# Antibody Fv variants against an archaeal FeoA-like protein

The target is the ferrous iron transporter FeoA-like domain-containing protein from Archaea.

Target sequence: MYSSDTNLSQIKPGIPARIREIGGGHGIRQKLNLMGISEGSVVRVISNSSGPVTIEVDRNTVSIGRGMARKIRVVTV

Starting Fv, numbered sequentially along each chain: VH: QITLKESGPTLVKPTQTLTLTCTFSGFSLADHESIESWIRQPPGKALEWLALIAHGNYKRNNPSLKSRLTVTKDTSKNQVVLTMTNMDPVDTATYYCARNGKTLEFDYWGQGTLVTVSS VL: DIQMTQSPSSLSTSVGDRVTITCRASQGIRKFLAWYQQKPGKAPKLLIYEASKLQSGVASRFSGSGSGTDFTFTISSLQPEDVATYFCQQHDYVPYTFGQGTKLEIK

Here is the predicted structure of the unmutated complex.
């Protein structure tokens, strides 16, 4: 039995997570897709305290507002 | 060019602890997104994923092997180490280290090392 | 755990023939299926990942398709160097699991 899905805003820094679904509309999906991040990609949360959720992929960083992060469904690796 | 090489004992007695080391060349384990796995293949049988380790000492073990497995990463030596306790003849297999790609496929493999467990 | 079942278990065919191998997952794995080639005494070599993406440096005669539970691997025109065992593997959920393999031989 694998763990339940959660959303990106709940992932603690340093934990790798696999993206299950990118909700929240075309804008954020296209932004992530341009960086090579799609459903199935593993990302690492760099910061997730009081501001945007910052993730790292291929030594690049992406900042995602908390409202949008709640719409990105993930599971920890 | 990226290469991986397993090293360690090739013969182990039942109940002993196996320690295998994977040394990476052409790729730095200090790269903070790297994920590495150990996989084994008993003679003539299917491959079995054992464990993975990611940056920040994050790790997952195959539940079928319970707490027998410990995996660690030493970025200063560019090595990943597998420790497997209470070896049994059924654990006789070729042991591989591998690198996980971005969607967790195994994109680079070591040559493998055969470990025989016999009484 | 997600069981991976390959078919056939072995296959003997001629150079130039089209080869098809299938893989079924016991539950949905979306597109996260990989195919590996393994020659005797050697480590597996990744050919295809995410069901249909060709790994860099892999010949274009190899292809894959499928999603969900049913997947197909194809060699469009068999070459002598393609004699090997081929494995599918799901890379969606821990524990990552492998098919039992298909041994491919040339007549």
């Amino acid at each position: 039995m694998y763990s339940s899905d959660t959303n990106l805003s709940q992932i603690k820094p340093g934990i790798p997570a696999r993206i299950r679904e990118i909700g929240g509309g075309h804008g954020i999906r296209q932004k992530l897709n341009l960086m090579g991040i799609s459903e199935g990609s593993v990302v690492r949360v760099i910061s997730n305290s009081s501001g945007p959720v910052t993730i790292e992929v291929d030594r690049n960083t992406v900042s995602i507002g908390r409202g949008m992060a709640r719409k990105i469904r993930v599971v920890t690796v | 060019q990226i290469t991986l090489k397993e090293s360690g004992p090739t013969l182990v007695k039942p109940t002993q602890t196996l320690t295998l080391t994977c040394t990476f060349s052409g790729f730095s384990l200090a790269d903070h997104e790297s994920i590495e796995s150990w996989i084994r293949q008993p003679p003539g049988k299917a491959l079995e994923w054992l464990a993975l380790i990611a940056h920040g000492n994050y790790k997952r073990n195959n539940p079928s092997l319970k707490s027998r497995l410990t995996v660690t990463k030493d970025t200063s030596k560019n090595q990943v180490v597998l420790t497997m306790t209470n070896m049994d003849p059924v654990d006789t297999a070729t042991y591989y280290c591998a690198r996980n790609g971005k969607t967790l496929e195994f994109d680079y493999w070591g040559q493998g090392t055969l470990v025989t467990v016999s009484s | 755990d997600i069981q991976m079942t390959q078919s056939p278990s072995s296959l003997s065919t001629s150079v130039g023939d089209r080869v098809t191998i299938t893989c079924r997952a016991s539950q949905g794995i979306r597109k996260f299926l990989a195919w590996y080639q393994q020659k005797p005494g050697k480590a597996p070599k990744l050919l295809i990942y995410e069901a249909s993406k060709l790994q860099s440096g892999v010949a274009s005669r190899f292809s894959g398709s499928g999603s969900g539970t049913d997947f197909t691997f194809t060699i469009s025109s068999l070459q002598p160097e393609d004699v090997a065992t081929y494995f599918c593997q799901q890379h969606d959920y821990v524990p990552y699991t492998f098919g039992q393999g298909t041994k491919l031989e040339i007549k």

All structures and mutational effects described here are computed predictions, not experimental measurements.

## VH Tyr58Asp

VH Tyr58Asp ranks far below the starting design, which serves as the first template. In CDR-H2, the tyrosine lies against target Ile15, Pro16 and Val77 and hydrogen bonds to the Val77 backbone. With aspartate, no binding mode is predicted reliably. A short, charged side chain probably cannot cover this nonpolar patch as the aromatic ring does.

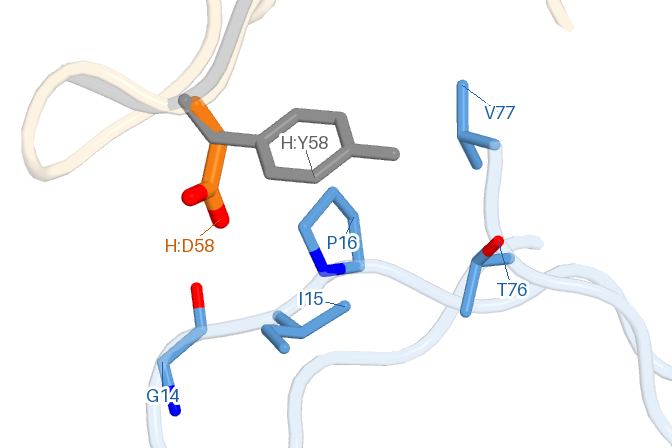
VH Tyr58Asp, overlaid on the template's pose near target Ile15, Pro16 and Val77, with the old side chain in gray, the new one in orange and target residues in blue. Here and below, any dashes link polar atoms that lie close in one sampled model; the description keeps to bonds found in a majority of the models.

## VL Lys31Asn

The VL Lys31Asn variant scores far below the template. This CDR-L1 lysine only grazes target Glu39, yet the variant cannot be placed on the target with confidence. Loss of a longer-range attraction to the glutamate may contribute, but so marginal a contact does not explain the size of the drop.

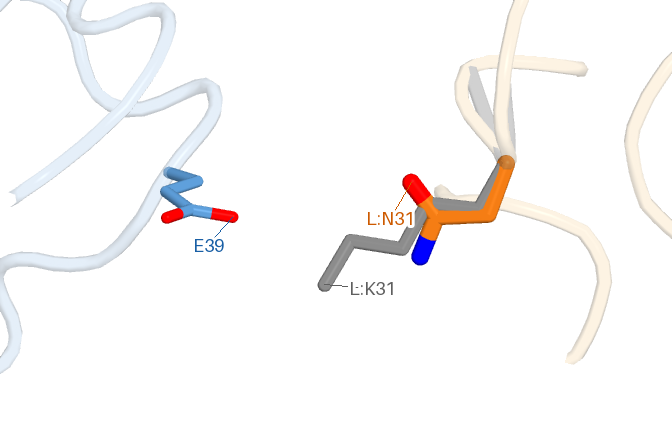
VL Lys31Asn, overlaid on the template's pose beside target Glu39.

## VH His32Trp

With VH His32Trp, the design ranks lower than the template. The CDR-H1 histidine rests against target Arg44 and Glu56, oppositely charged strand residues. The variant's modelled complex is too uncertain to assign new contacts, but the bulky, largely nonpolar indole may be a poor match for this charged surface.

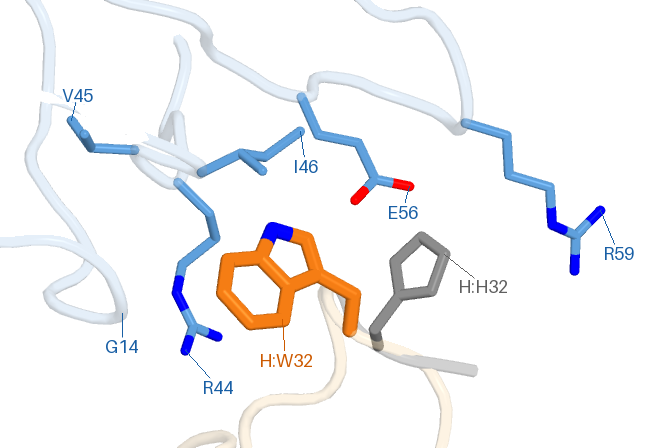
VH His32Trp with target Arg44, Glu56 and surrounding residues.

## VH Glu33Thr

VH Glu33Thr scores above the template. The original CDR-H1 glutamate hydrogen bonds to the backbone of target Val57 and Asp58, but holds its negative charge close to Glu56 and Asp58. Threonine gives up those hydrogen bonds while preserving the packing against Glu56 and Val57. Relief of charge repulsion appears to outweigh the lost bonds, and this variant becomes the template.

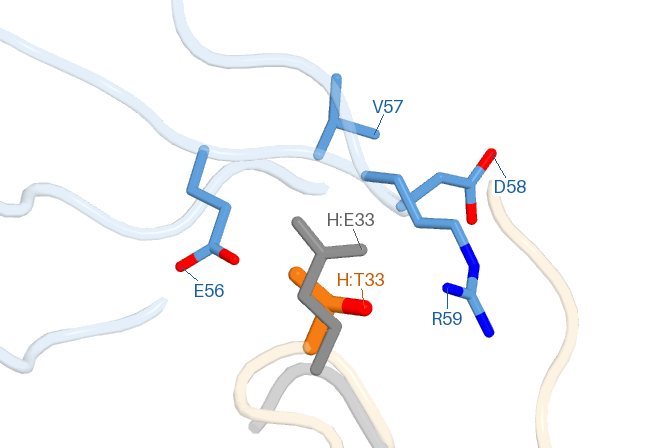
VH Glu33Thr beside target Glu56, Val57, Asp58 and Arg59.

## VH His32Ser

VH His32Ser ranks about level with the template. Where histidine packs against target Arg44 and Glu56, the serine variant forms a backbone hydrogen bond with Arg44 and a hydrogen bond to Glu56. Elsewhere, VL Tyr93 loses contact with target Tyr2. The polar bonds seem to compensate for the lost packing without adding anything, and histidine stays.

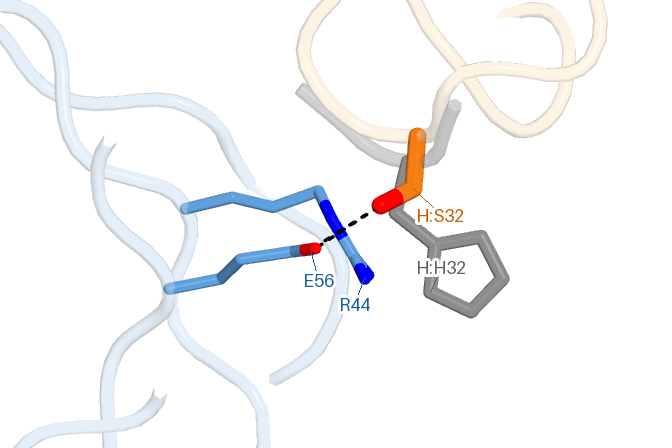
VH His32Ser next to target Arg44 and Glu56.

## VH Leu52Met

The variant carrying VH Leu52Met ranks far lower than the template. The CDR-H2 leucine contacts Val77, the last residue of the target sequence, whereas methionine leaves the binding geometry unresolved. Both side chains are hydrophobic and similar in size, so the cost may lie in replacing a branched shape with a flexible chain. The contacts alone do not settle this.

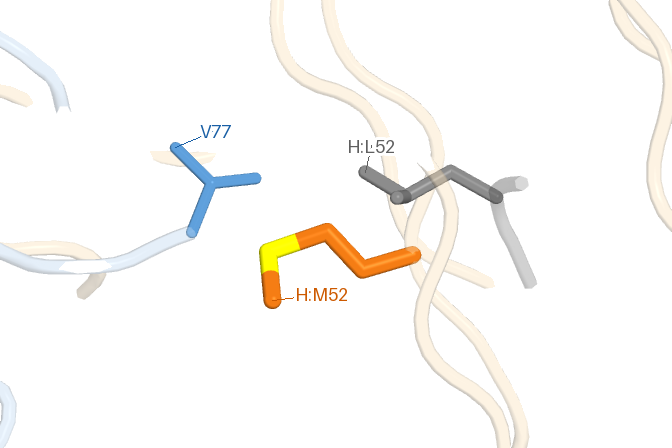
VH Leu52Met beside target Val77.

## VH His32Glu

VH His32Glu scores below the template. Glutamate keeps the histidine's contact with target Arg44 and adds a salt bridge to it, but packing against target Glu56 gives way to a close approach of like charges. The repulsion probably costs more than the bridge returns, a risk whenever a charged residue faces neighbours of both signs.

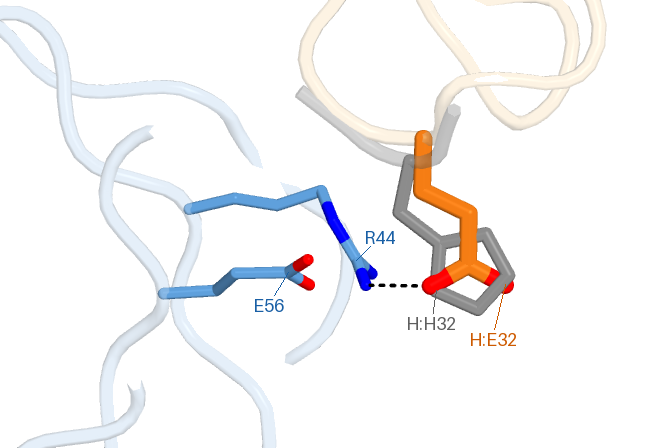
VH His32Glu with target Arg44 and Glu56.

## VH Lys102Arg

The ranking is essentially unchanged by VH Lys102Arg. Either residue at this CDR-H3 position forms a salt bridge with target Asp58 and a main-chain hydrogen bond with Val42. Arginine also reaches the backbone of target Met35 and Gly36, though it no longer packs against Asp58. The shared positive charge may matter more than these differences, and the template keeps lysine.

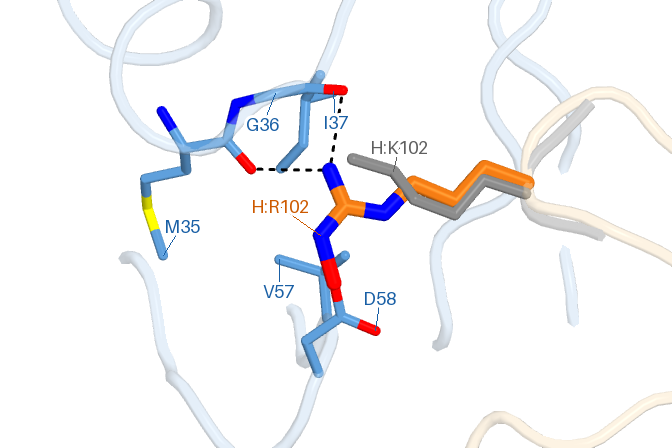
VH Lys102Arg near target Met35, Gly36 and Asp58.

## VH Thr33Arg

VH Thr33Arg ranks far below the template. Threonine sits against target Glu56 and Val57, while arginine yields no dependable model of the complex. A positive charge might be expected to suit this acidic stretch, but the long side chain may not fit, or may be repelled by nearby target Arg59. Together with the glutamate result, this suggests a preference for a compact, neutral residue.

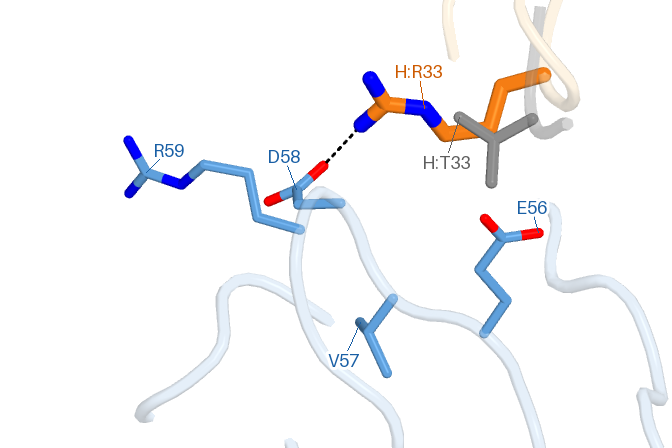
VH Thr33Arg alongside the target segment from Glu56 to Arg59.

## VL Arg30Ser

With VL Arg30Ser, the design ranks higher than the template. The CDR-L1 arginine packs against target Arg20 and hydrogen bonds to its backbone, but brings a positive charge close to both Arg18 and Arg20. Serine only brushes Arg20. Around it, VL Gly28 gains a backbone hydrogen bond to target Arg20, VL Asp92 a salt bridge to target Arg18, and VL Tyr93 a contact with target Ser3.

Some packing is lost, between VH His32 and target Arg44 and between VH Thr33 and target Glu56 and Val57. Removing the repulsion plausibly lets VL engage the basic patch well enough to outweigh this. The variant, now carrying VH Glu33Thr/VL Arg30Ser, becomes the template.

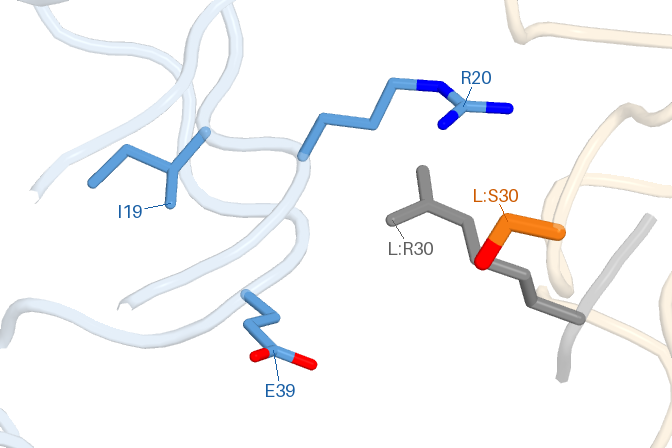
VL Arg30Ser with target Ile19, Arg20 and Glu39.

## VH Leu104Phe

VH Leu104Phe scores far below the template. Both side chains at this CDR-H3 position contact target Arg18, Val42 and Val77, so the differences appear elsewhere. VL Val94 gains a main-chain hydrogen bond with target Tyr2 and packing against Val77. However, VH His32 and VH Thr33 lose their packing against target Glu56 and Asp58, respectively, and VL Gly28 loses its bond to target Arg20. The larger ring may act as a wedge that disturbs contacts in both chains.

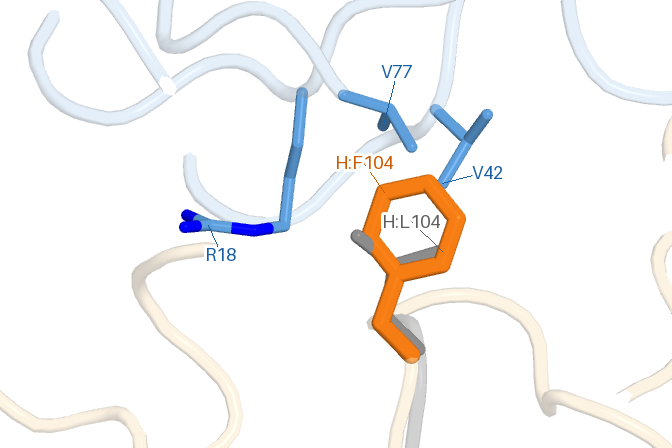
VH Leu104Phe among target Arg18, Val42 and Val77.

## VH Ile35Val

The VH Ile35Val variant scores on a par with the template. Isoleucine makes only glancing contact with target Val42 and Val77, and the shorter valine has no persistent partner on the target. VH Arg60 picks up a contact with target Met1. The deleted methyl group seems to contribute little, and the mutation is not carried forward.

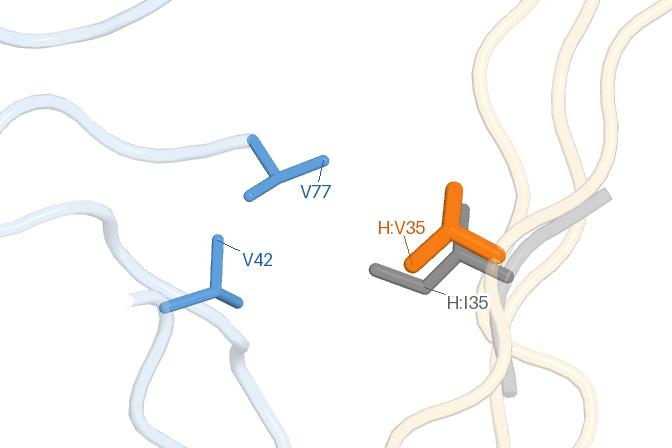
VH Ile35Val with target Val42 and Val77.

## VL Tyr93Gln

VL Tyr93Gln ranks neither clearly higher nor lower than the template. The CDR-L3 tyrosine lies against target Ser3, Arg20 and Val75 and hydrogen bonds to Asp5, whereas glutamine makes no lasting contact. Backbone hydrogen bonds from VL Gly28 to target Arg20 and from VL Asp92 to target Arg18 also disappear. In exchange, VH Thr103 gains one to Arg18, and VH Thr33 shifts from target Asp58 to Glu56 and Val57. These gains may offset the losses, or the tyrosine may matter less than its contacts suggest. The template is unchanged.

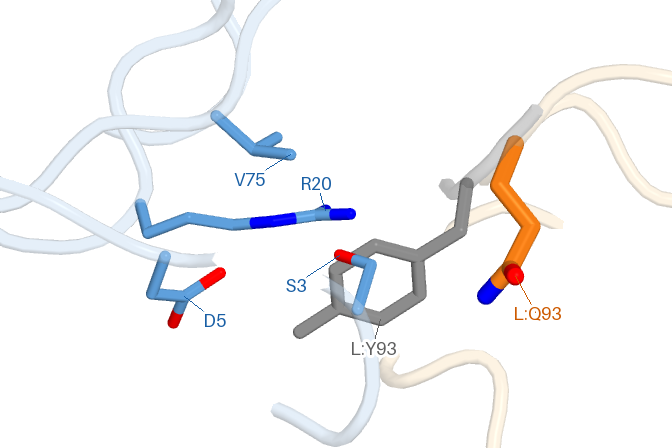
VL Tyr93Gln near target Ser3, Asp5, Arg20 and Val75.

## VL Asp92Pro

Introducing VL Asp92Pro puts the design far lower in the ranking than the template. The CDR-L3 aspartate forms salt bridges with target Arg18 and Arg20, along with a backbone hydrogen bond to Arg18. The variant is modelled in a different orientation, with proline merely skimming target Ser4 and Thr76. Proline both removes the charge and constrains the backbone, and either effect could release the loop from the basic patch.

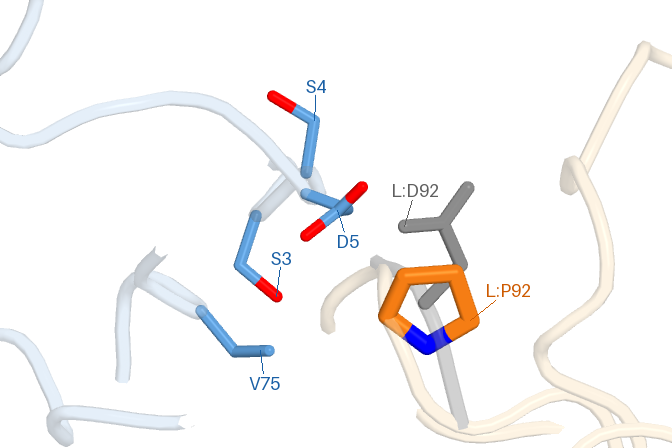
VL Asp92Pro, with the template overlaid on the variant's pose near target Ser3, Ser4, Asp5 and Val75.

## VH Leu52Phe

VH Leu52Phe scores about the same as the template and is not adopted. Phenylalanine preserves the leucine's contact with target Val77. VH His32 regains packing against target Arg44, and VH Thr103 gains a backbone hydrogen bond to target Arg18. Against this, VH Thr33 leaves target Asp58, and VL Gly28 and VL Asp92 lose their backbone bonds to the target arginines. Since a larger ring is tolerated, shape or flexibility seems a likelier explanation than size for the methionine result, although that variant came from an earlier template.

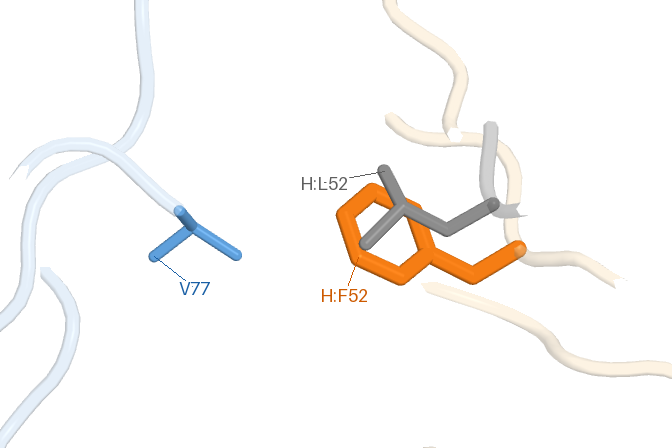
VH Leu52Phe beside target Val77.

## VH Glu33Thr/VL Arg30Ser and the target's preferences

The best design overall carries VH Glu33Thr/VL Arg30Ser. It ranks far higher than the starting Fv, and its interface is predicted with moderate confidence.

Final sequence: VH: QITLKESGPTLVKPTQTLTLTCTFSGFSLADHTSIESWIRQPPGKALEWLALIAHGNYKRNNPSLKSRLTVTKDTSKNQVVLTMTNMDPVDTATYYCARNGKTLEFDYWGQGTLVTVSS VL: DIQMTQSPSSLSTSVGDRVTITCRASQGISKFLAWYQQKPGKAPKLLIYEASKLQSGVASRFSGSGSGTDFTFTISSLQPEDVATYFCQQHDYVPYTFGQGTKLEIK

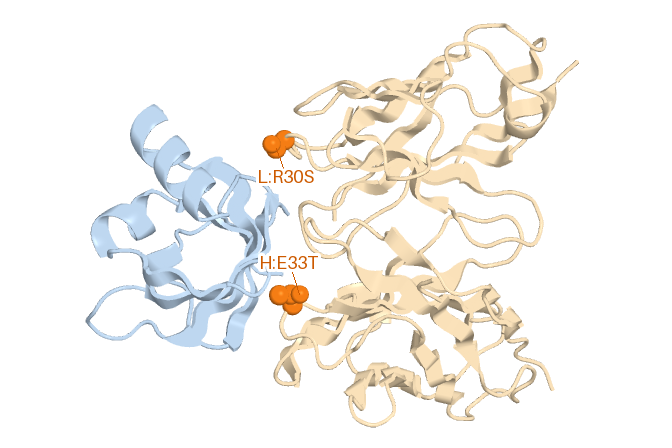
The final complex, with the target in pale blue, the Fv in pale orange and the side chains of VH Glu33Thr/VL Arg30Ser as orange spheres.

The predictions favor a binder that covers the nonpolar surface around target Val77 with well-fitted side chains. This means tyrosine at VH 58 against target Ile15 and Pro16, leucine or phenylalanine at VH 52, and leucine at VH 104 beside target Val42. Around this patch, the modelled interface pairs opposite charges: VL Asp92 with target Arg18 and Arg20, lysine or arginine at VH 102 with target Asp58, and the untested VH Asp31 with target Arg59. Lysine is also preferred to asparagine at VL 31, for unclear reasons.

Small, neutral, polar residues are favored where a like charge would meet the target: threonine at VH 33 by the acidic patch and serine at VL 30 by the basic one. Histidine or serine suits VH 32, while VH 35 tolerates valine and VL 93 glutamine.

For predicted binding, the features to avoid are acidic side chains beside target Glu56, arginine at VL 30 or VH 33, extra bulk at VH 32 or VH 104, methionine at VH 52, aspartate at VH 58 and proline at VL 92.